# Antibody mutations against a Hyphobacterium regulator

The target is a helix-turn-helix transcriptional regulator from Hyphobacterium.

Target sequence: MTPDFLLTPKQAARYLNLAEISLAKWRVDGTGPEYFKLGRAVRYRVDSLDAWLEERLQRSTSETRPANR

Starting antibody Fv, numbered sequentially along each chain: VH: QVQLVQSGAEVKKPGSSVKVSCKASGGSSSGAPVSWVRQAPGQGLEWMGGILPYVGATNYAQKFQGRVTITADESTSTAYMELSSLRSEDTAVYYCARYVRFEFTDGGITFKVKVIWGQGTTVTVSS VL: QSALTQPASVSASPGQSITISCTGTSSNIGGYDYVSWYQQHPGKAPKLLIFDVSKRPSGVSHRFSGSKSGNTASLTISGLQAEDEADYYCSSESEDTGVVFGTGTKVTVL

In silico complex, binder last:
């Protein structure tokens, strides 16, 4: 059971183990996780981050996935 | 293999506080959320709240808002749940559970759902 | 926040199938696919059986299956065995309150 956490861009970047600048770039070019605004503040729902990761993992598995692990 | 080891049983007076610890051992640290779930004698499971350990974001069940504080110490891989203003109805077994949906490794991100439970901590509140 | 409604008990003979219902609202089960099922034997911590409505974690028997329709999720146990005698809990995310557990169902194998 994973409660739905509401994250700042800094928190979301840490959750994804990615640089915050990557999220900012993806917001501009529309390729990253879904987000929304509370006034001028950007926020991410954890379930949106999870959905985005699942899509990337499925695409990586079907295209080119490192032998691992 | 990862294990969650909780602190030992406690007997408390009404009006006092209890702080239960939950240490991850036997594996890599994880940013997976930690939830606290309690179970009163003969009763069902009740979610109290959770934390994203590295992020620090928390979410509390409304019933416990104002009485529960959940924290994490990254350096010791330990989460804590503190419940204040104890009443007799707070007598229960308290579980921590780590819900792993994604594992982050040097080689990438793996989707794999599992739940790791602590052994439970009995808290008894009596006059 | 209200617990999800489950029958208090269900019983059947070995080899039969049973279905446990878990009824919530459009704000949780009806609105989201974050439904899980847990098995709990006496004196033990719960064990995850089903996540995301119908998915089984690695190592969970194919005899356990999950589904939902509207505001009701269901756990089906086929080929009932003695070791399936336990308490079963559903859980779901509530729109406003985080995680909500069901009231629990005691399964008895006759």

All structures and binding outcomes here are computed predictions, not measurements.

## Mutant 1

Q: Heavy-chain V55 in CDR-H2 packs against target Q11 and Y15. Is V to S at position 55 predicted to be enhancing, neutral or detrimental to affinity?

A: Detrimental. The mutant has no reliable modelled pose. Small, polar serine probably covers the target's Y15 ring less well than valine.

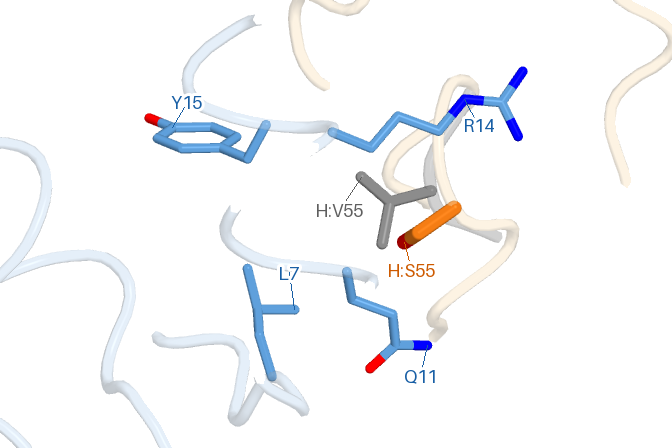
Heavy-chain V to S at position 55, overlaid on the parent's pose near target L7, Q11, R14 and Y15, with the old side chain gray, the new one orange and target residues blue. Each close-up shows one of several predicted models, with close polar atoms joined by dashes; only those that persist from model to model count as bonds in the text.

## Mutant 2

Q: In CDR-H2, heavy-chain I51 grazes target F5, and N59 rests on P3 and F5. Which is predicted to bind more tightly, the parent or a mutant with I to E at position 51 and N to W at position 59?

A: The parent. The mutant cannot be placed confidently. Burying a charge or adding a bulky ring could be responsible, but neither mutation is tested alone.

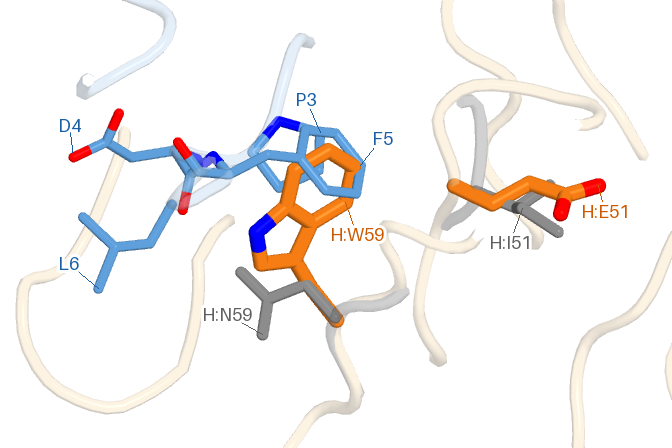
Heavy-chain I to E at position 51 and N to W at position 59, overlaid on the parent's pose near target P3, D4, F5 and L6.

## Mutant 3

Q: Heavy-chain G50 in CDR-H2 just reaches target F5. You are considering ordering G to L at position 50. Should you expect better or worse binding?

A: Worse; predicted binding drops, and the pose is uncertain. Glycine has no side chain, so leucine may take up room that target F5 needs.

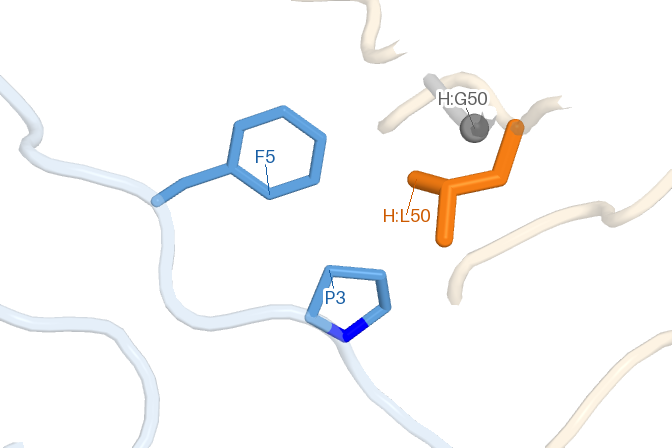
Heavy-chain G to L at position 50, with target P3 and F5.

## Mutant 4

Q: Heavy-chain S35 in CDR-H1 lightly touches target M1. Were the antibody to carry S to D at position 35, how would it fare?

A: Likely worse than the parent, with no dependable pose. A charged carboxylate may be costly to bury beside the target's nonpolar methionine side chain.

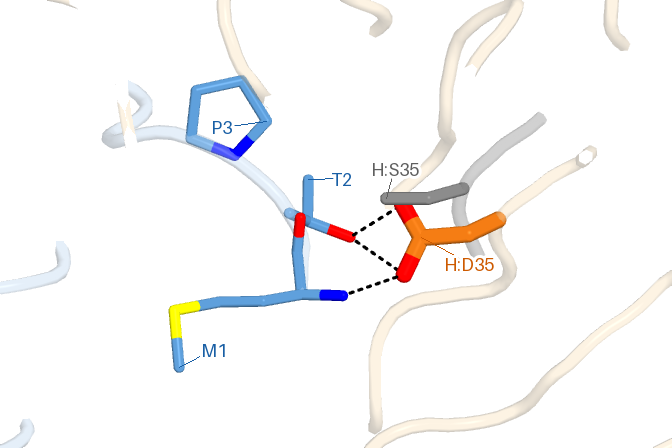
Heavy-chain S to D at position 35, with target M1, T2 and P3.

## Mutant 5

Q: Heavy-chain L52 in CDR-H2 nestles against target F5, L7 and Y15. What does L to Y at position 52 do to predicted affinity?

A: It lowers it, and no convincing pose emerges. Tyrosine is longer and more rigid than leucine, and may not fit this hydrophobic cluster.

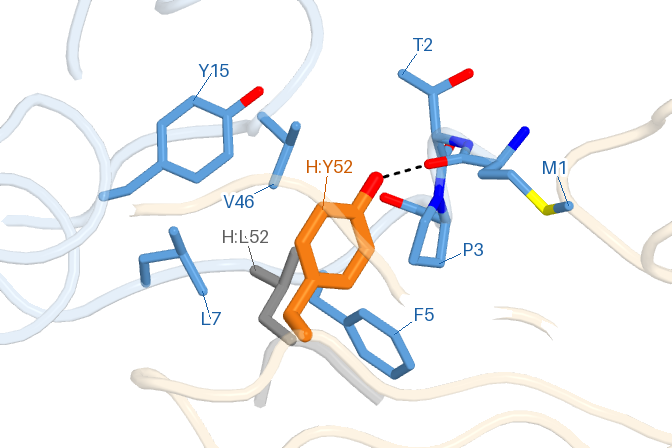
Heavy-chain L to Y at position 52, with target residues including F5, L7 and Y15.

## Mutant 6

Q: Heavy-chain G31 in CDR-H1 makes no consistent target contact. Classify the predicted effect of G to P at position 31: enhancing, neutral or detrimental?

A: Neutral, so the starting design remains the parent. Proline brushes target Y15, while heavy-chain S35 packs against target M1 and heavy-chain N59 hydrogen-bonds to the target's D4 backbone. These additions apparently count for little.

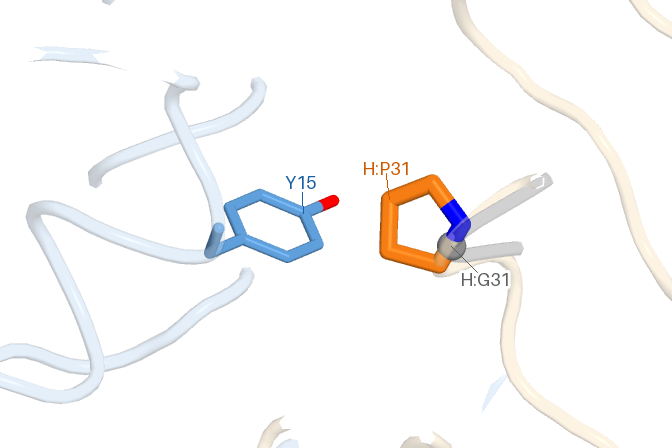
Heavy-chain G to P at position 31, with target Y15.

## Mutant 7

Q: Light-chain K55 in CDR-L2 has no lasting contact with the target. Compare K to R at position 55 with the parent: which is predicted to bind more tightly?

A: The mutant, which becomes the parent. Arginine forms a salt bridge with target E54, and heavy-chain S35 settles against target M1. The charge is unchanged, so arginine's longer reach and broader hydrogen-bonding group probably make the difference.

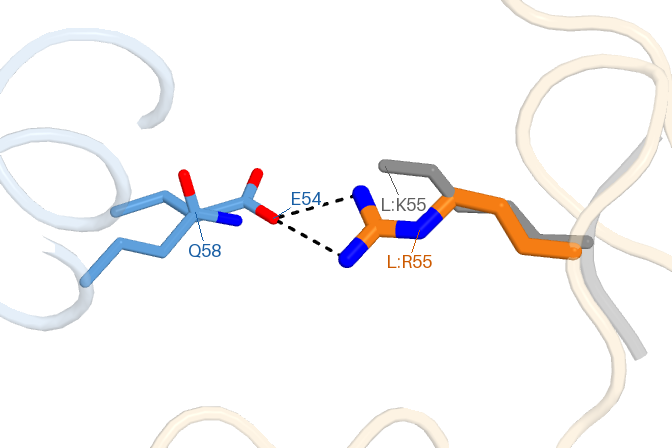
Light-chain K to R at position 55, with target E54 and Q58.

## Mutant 8

Q: Heavy-chain V115 in CDR-H3 makes glancing contact with target M1. Before ordering V to E at position 115, should you expect better or worse binding?

A: Much better; predicted binding improves greatly, and this mutant becomes the parent. Glutamate hydrogen-bonds to the target's M1 backbone, which valine's side chain cannot do.

Other heavy-chain contacts rearrange: P33 moves from target T2 to F5, Y99 picks up T2, and N59 trades packing on P3 for a hydrogen bond to the D4 backbone. Anchoring the target's first residue may seat its whole N-terminal loop better.

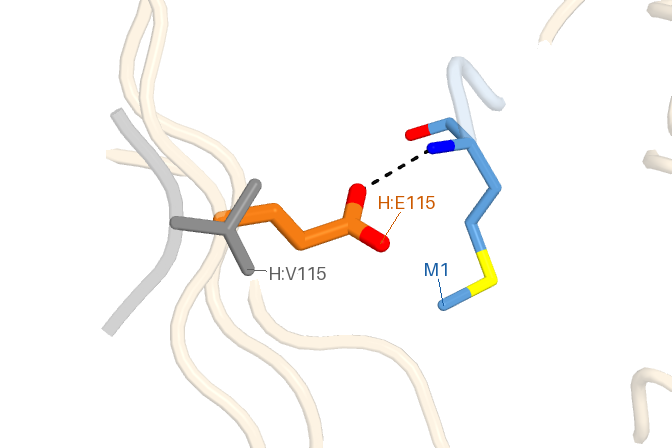
Heavy-chain V to E at position 115, with target M1.

## Mutant 9

Q: Heavy-chain A57 in CDR-H2 contacts target F5, and light-chain Y34 in CDR-L1 lies against target T2 and D47. How would a mutant with heavy-chain A to V at position 57 and light-chain Y to K at position 34 fare?

A: Likely on par with the parent, which stays. Valine adds target L7 to its contacts, while lysine only skims T2 and D47, forming no salt bridge. Light-chain D52 no longer sits near the like-charged target E54. Gains and losses may cancel, or both mutations may matter little.

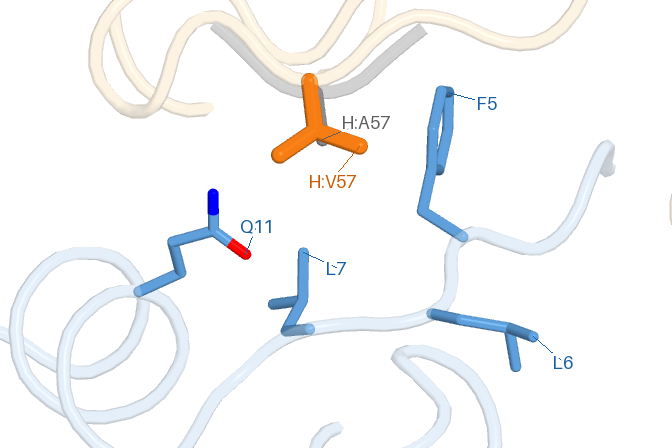
Heavy-chain A to V at position 57, with target F5, L6, L7 and Q11.

## Mutant 10

Q: Heavy-chain L52 sits against target F5, L7 and Y15. What does L to G at position 52 do to predicted affinity?

A: It lowers it sharply. Glycine retains only faint contact with target F5, and the pose shifts. Heavy-chain P53 moves onto target L7, Y15 and V46, but heavy-chain V55 loses Q11 and Y15, and heavy-chain Y54 loses its backbone hydrogen bond to R14. Together with the tyrosine result, this suggests that position 52 needs a medium-sized hydrophobic side chain.

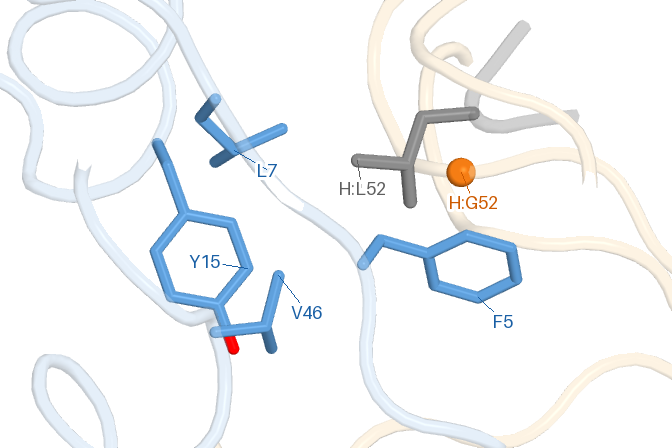
Heavy-chain L to G at position 52, with target F5, L7, Y15 and V46.

## Mutant 11

Q: Light-chain V99 in CDR-L3 touches target M1 and P3. Is V to Y at position 99 predicted to be enhancing, neutral or detrimental?

A: Neutral, and it is not kept. Tyrosine also reaches target T2, but light-chain T97 loses its packing and backbone hydrogen bond with target D4. The exchange seems roughly even.

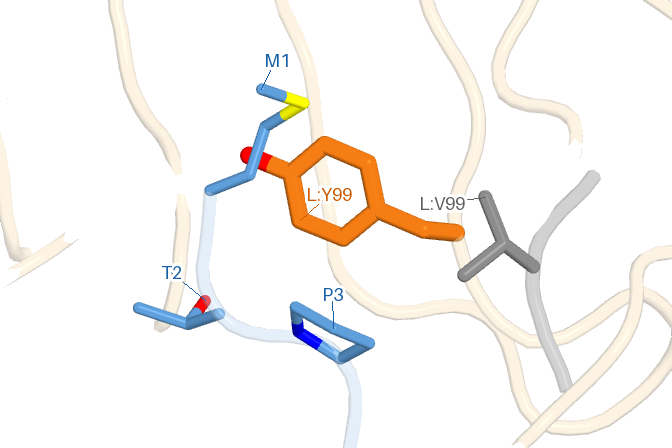
Light-chain V to Y at position 99, with target M1, T2 and P3.

## Mutant 12

Q: Heavy-chain F102 in CDR-H3 lies along a target helix, touching D50, L53, E54 and L57. Which is predicted to bind more tightly, the parent or F to L at position 102?

A: The parent. Leucine keeps only target D50 and L53. Target E54 also loses its salt bridge to light-chain R55, though it escapes the like charge of light-chain D52. Leucine probably cannot replace the ring's broad, flat surface.

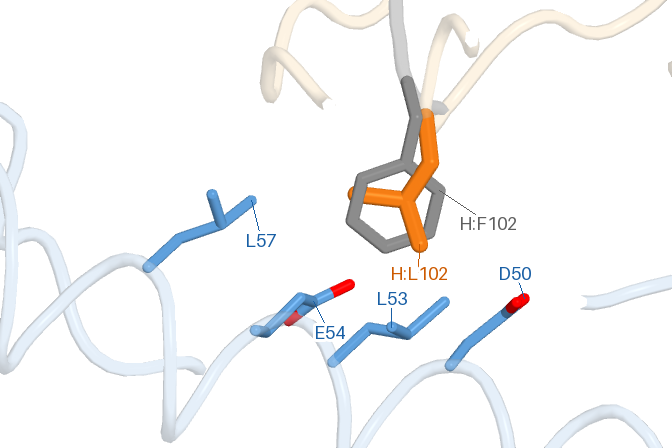
Heavy-chain F to L at position 102, with target D50, L53, E54 and L57.

## Mutant 13

Q: The parent's heavy-chain F102 spans target D50, L53, E54 and L57. If you order F to M at position 102, should you expect better or worse binding?

A: Worse; predicted binding drops. Methionine touches the same residues, so contacts alone do not explain the result. Since leucine also falls short, aromatic shape and rigidity may matter more than reach.

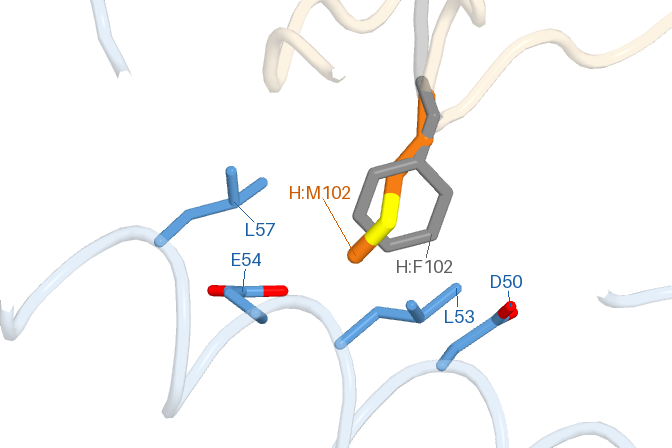
Heavy-chain F to M at position 102, with target D50, L53, E54 and L57.

## Mutant 14

Q: Heavy-chain F111 in CDR-H3 leans on target E54. Were the antibody to carry F to L at position 111, how would it fare?

A: Likely on par with the parent, which is retained. Leucine preserves the contact with target E54, suggesting that this position does not need a ring.

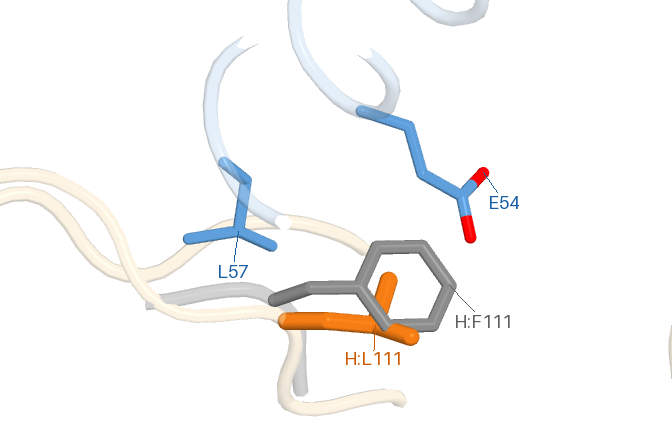
Heavy-chain F to L at position 111, with target E54 and L57.

## Mutant 15

Q: Heavy-chain G31 now grazes target Y15, and heavy-chain L52 contacts target F5, L7 and Y15. What do G to P at position 31 and L to I at position 52 together do to predicted affinity?

A: They raise it, and both are kept. Proline packs against target Y15, while isoleucine holds F5 and Y15 but releases L7. Heavy-chain Y54 stops packing on target R14. The pair may fit more snugly around target Y15. Proline alone was neutral in an earlier parent, but isoleucine is never tested alone, so neither can take sole credit.

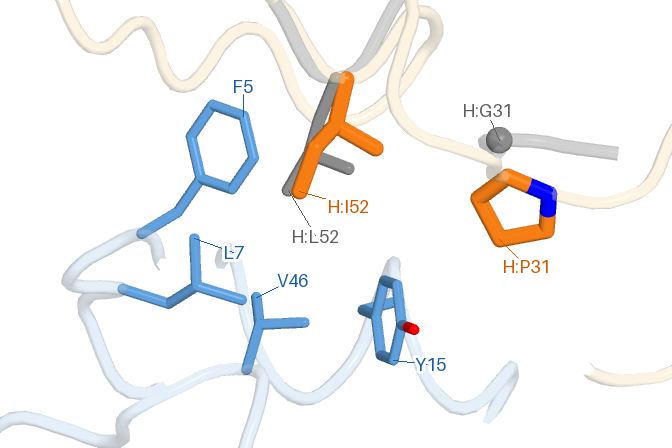
Heavy-chain G to P at position 31 and L to I at position 52, with target F5, L7, Y15 and V46.

## The resulting design

Mutant 15 is the best overall, with a confidently modelled interface and far better predicted binding than the start. It carries light-chain K to R at position 55, plus heavy-chain G to P at position 31, L to I at position 52 and V to E at position 115.

Final sequence: VH: QVQLVQSGAEVKKPGSSVKVSCKASGGSSSPAPVSWVRQAPGQGLEWMGGIIPYVGATNYAQKFQGRVTITADESTSTAYMELSSLRSEDTAVYYCARYVRFEFTDGGITFKVKEIWGQGTTVTVSS VL: QSALTQPASVSASPGQSITISCTGTSSNIGGYDYVSWYQQHPGKAPKLLIFDVSRRPSGVSHRFSGSKSGNTASLTISGLQAEDEADYYCSSESEDTGVVFGTGTKVTVL

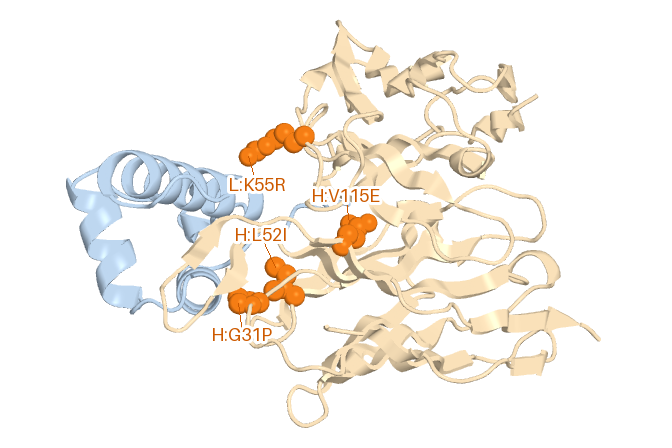
The whole final complex, with the target pale blue, the antibody pale orange and the side chains that differ from the start as orange spheres.

## What this target wants

At the target's N-terminal loop, the predictions favor a glutamate at heavy-chain 115 to hydrogen-bond with the M1 backbone. The M1 side chain rests among largely nonpolar residues, including heavy-chain V37, W47 and W117 and light-chain F101. Placement matters: aspartate at nearby heavy-chain 35 is disfavored.

Around target F5, L7 and Y15, they favor close hydrophobic packing by the heavy chain: glycine at 50, valine at 55, and a medium aliphatic side chain at 52, best as isoleucine paired with proline at 31. Avoid leucine at 50, serine at 55, glycine or tyrosine at 52, and glutamate at 51 combined with tryptophan at 59.

On the target helix bearing D50, L53, E54 and L57, they favor phenylalanine over leucine or methionine at heavy-chain 102, and arginine at light-chain 55 to join heavy-chain R101 in pairing with target E54. Heavy-chain 111 and light-chain 99 appear more tolerant, accepting leucine and tyrosine respectively with little predicted change.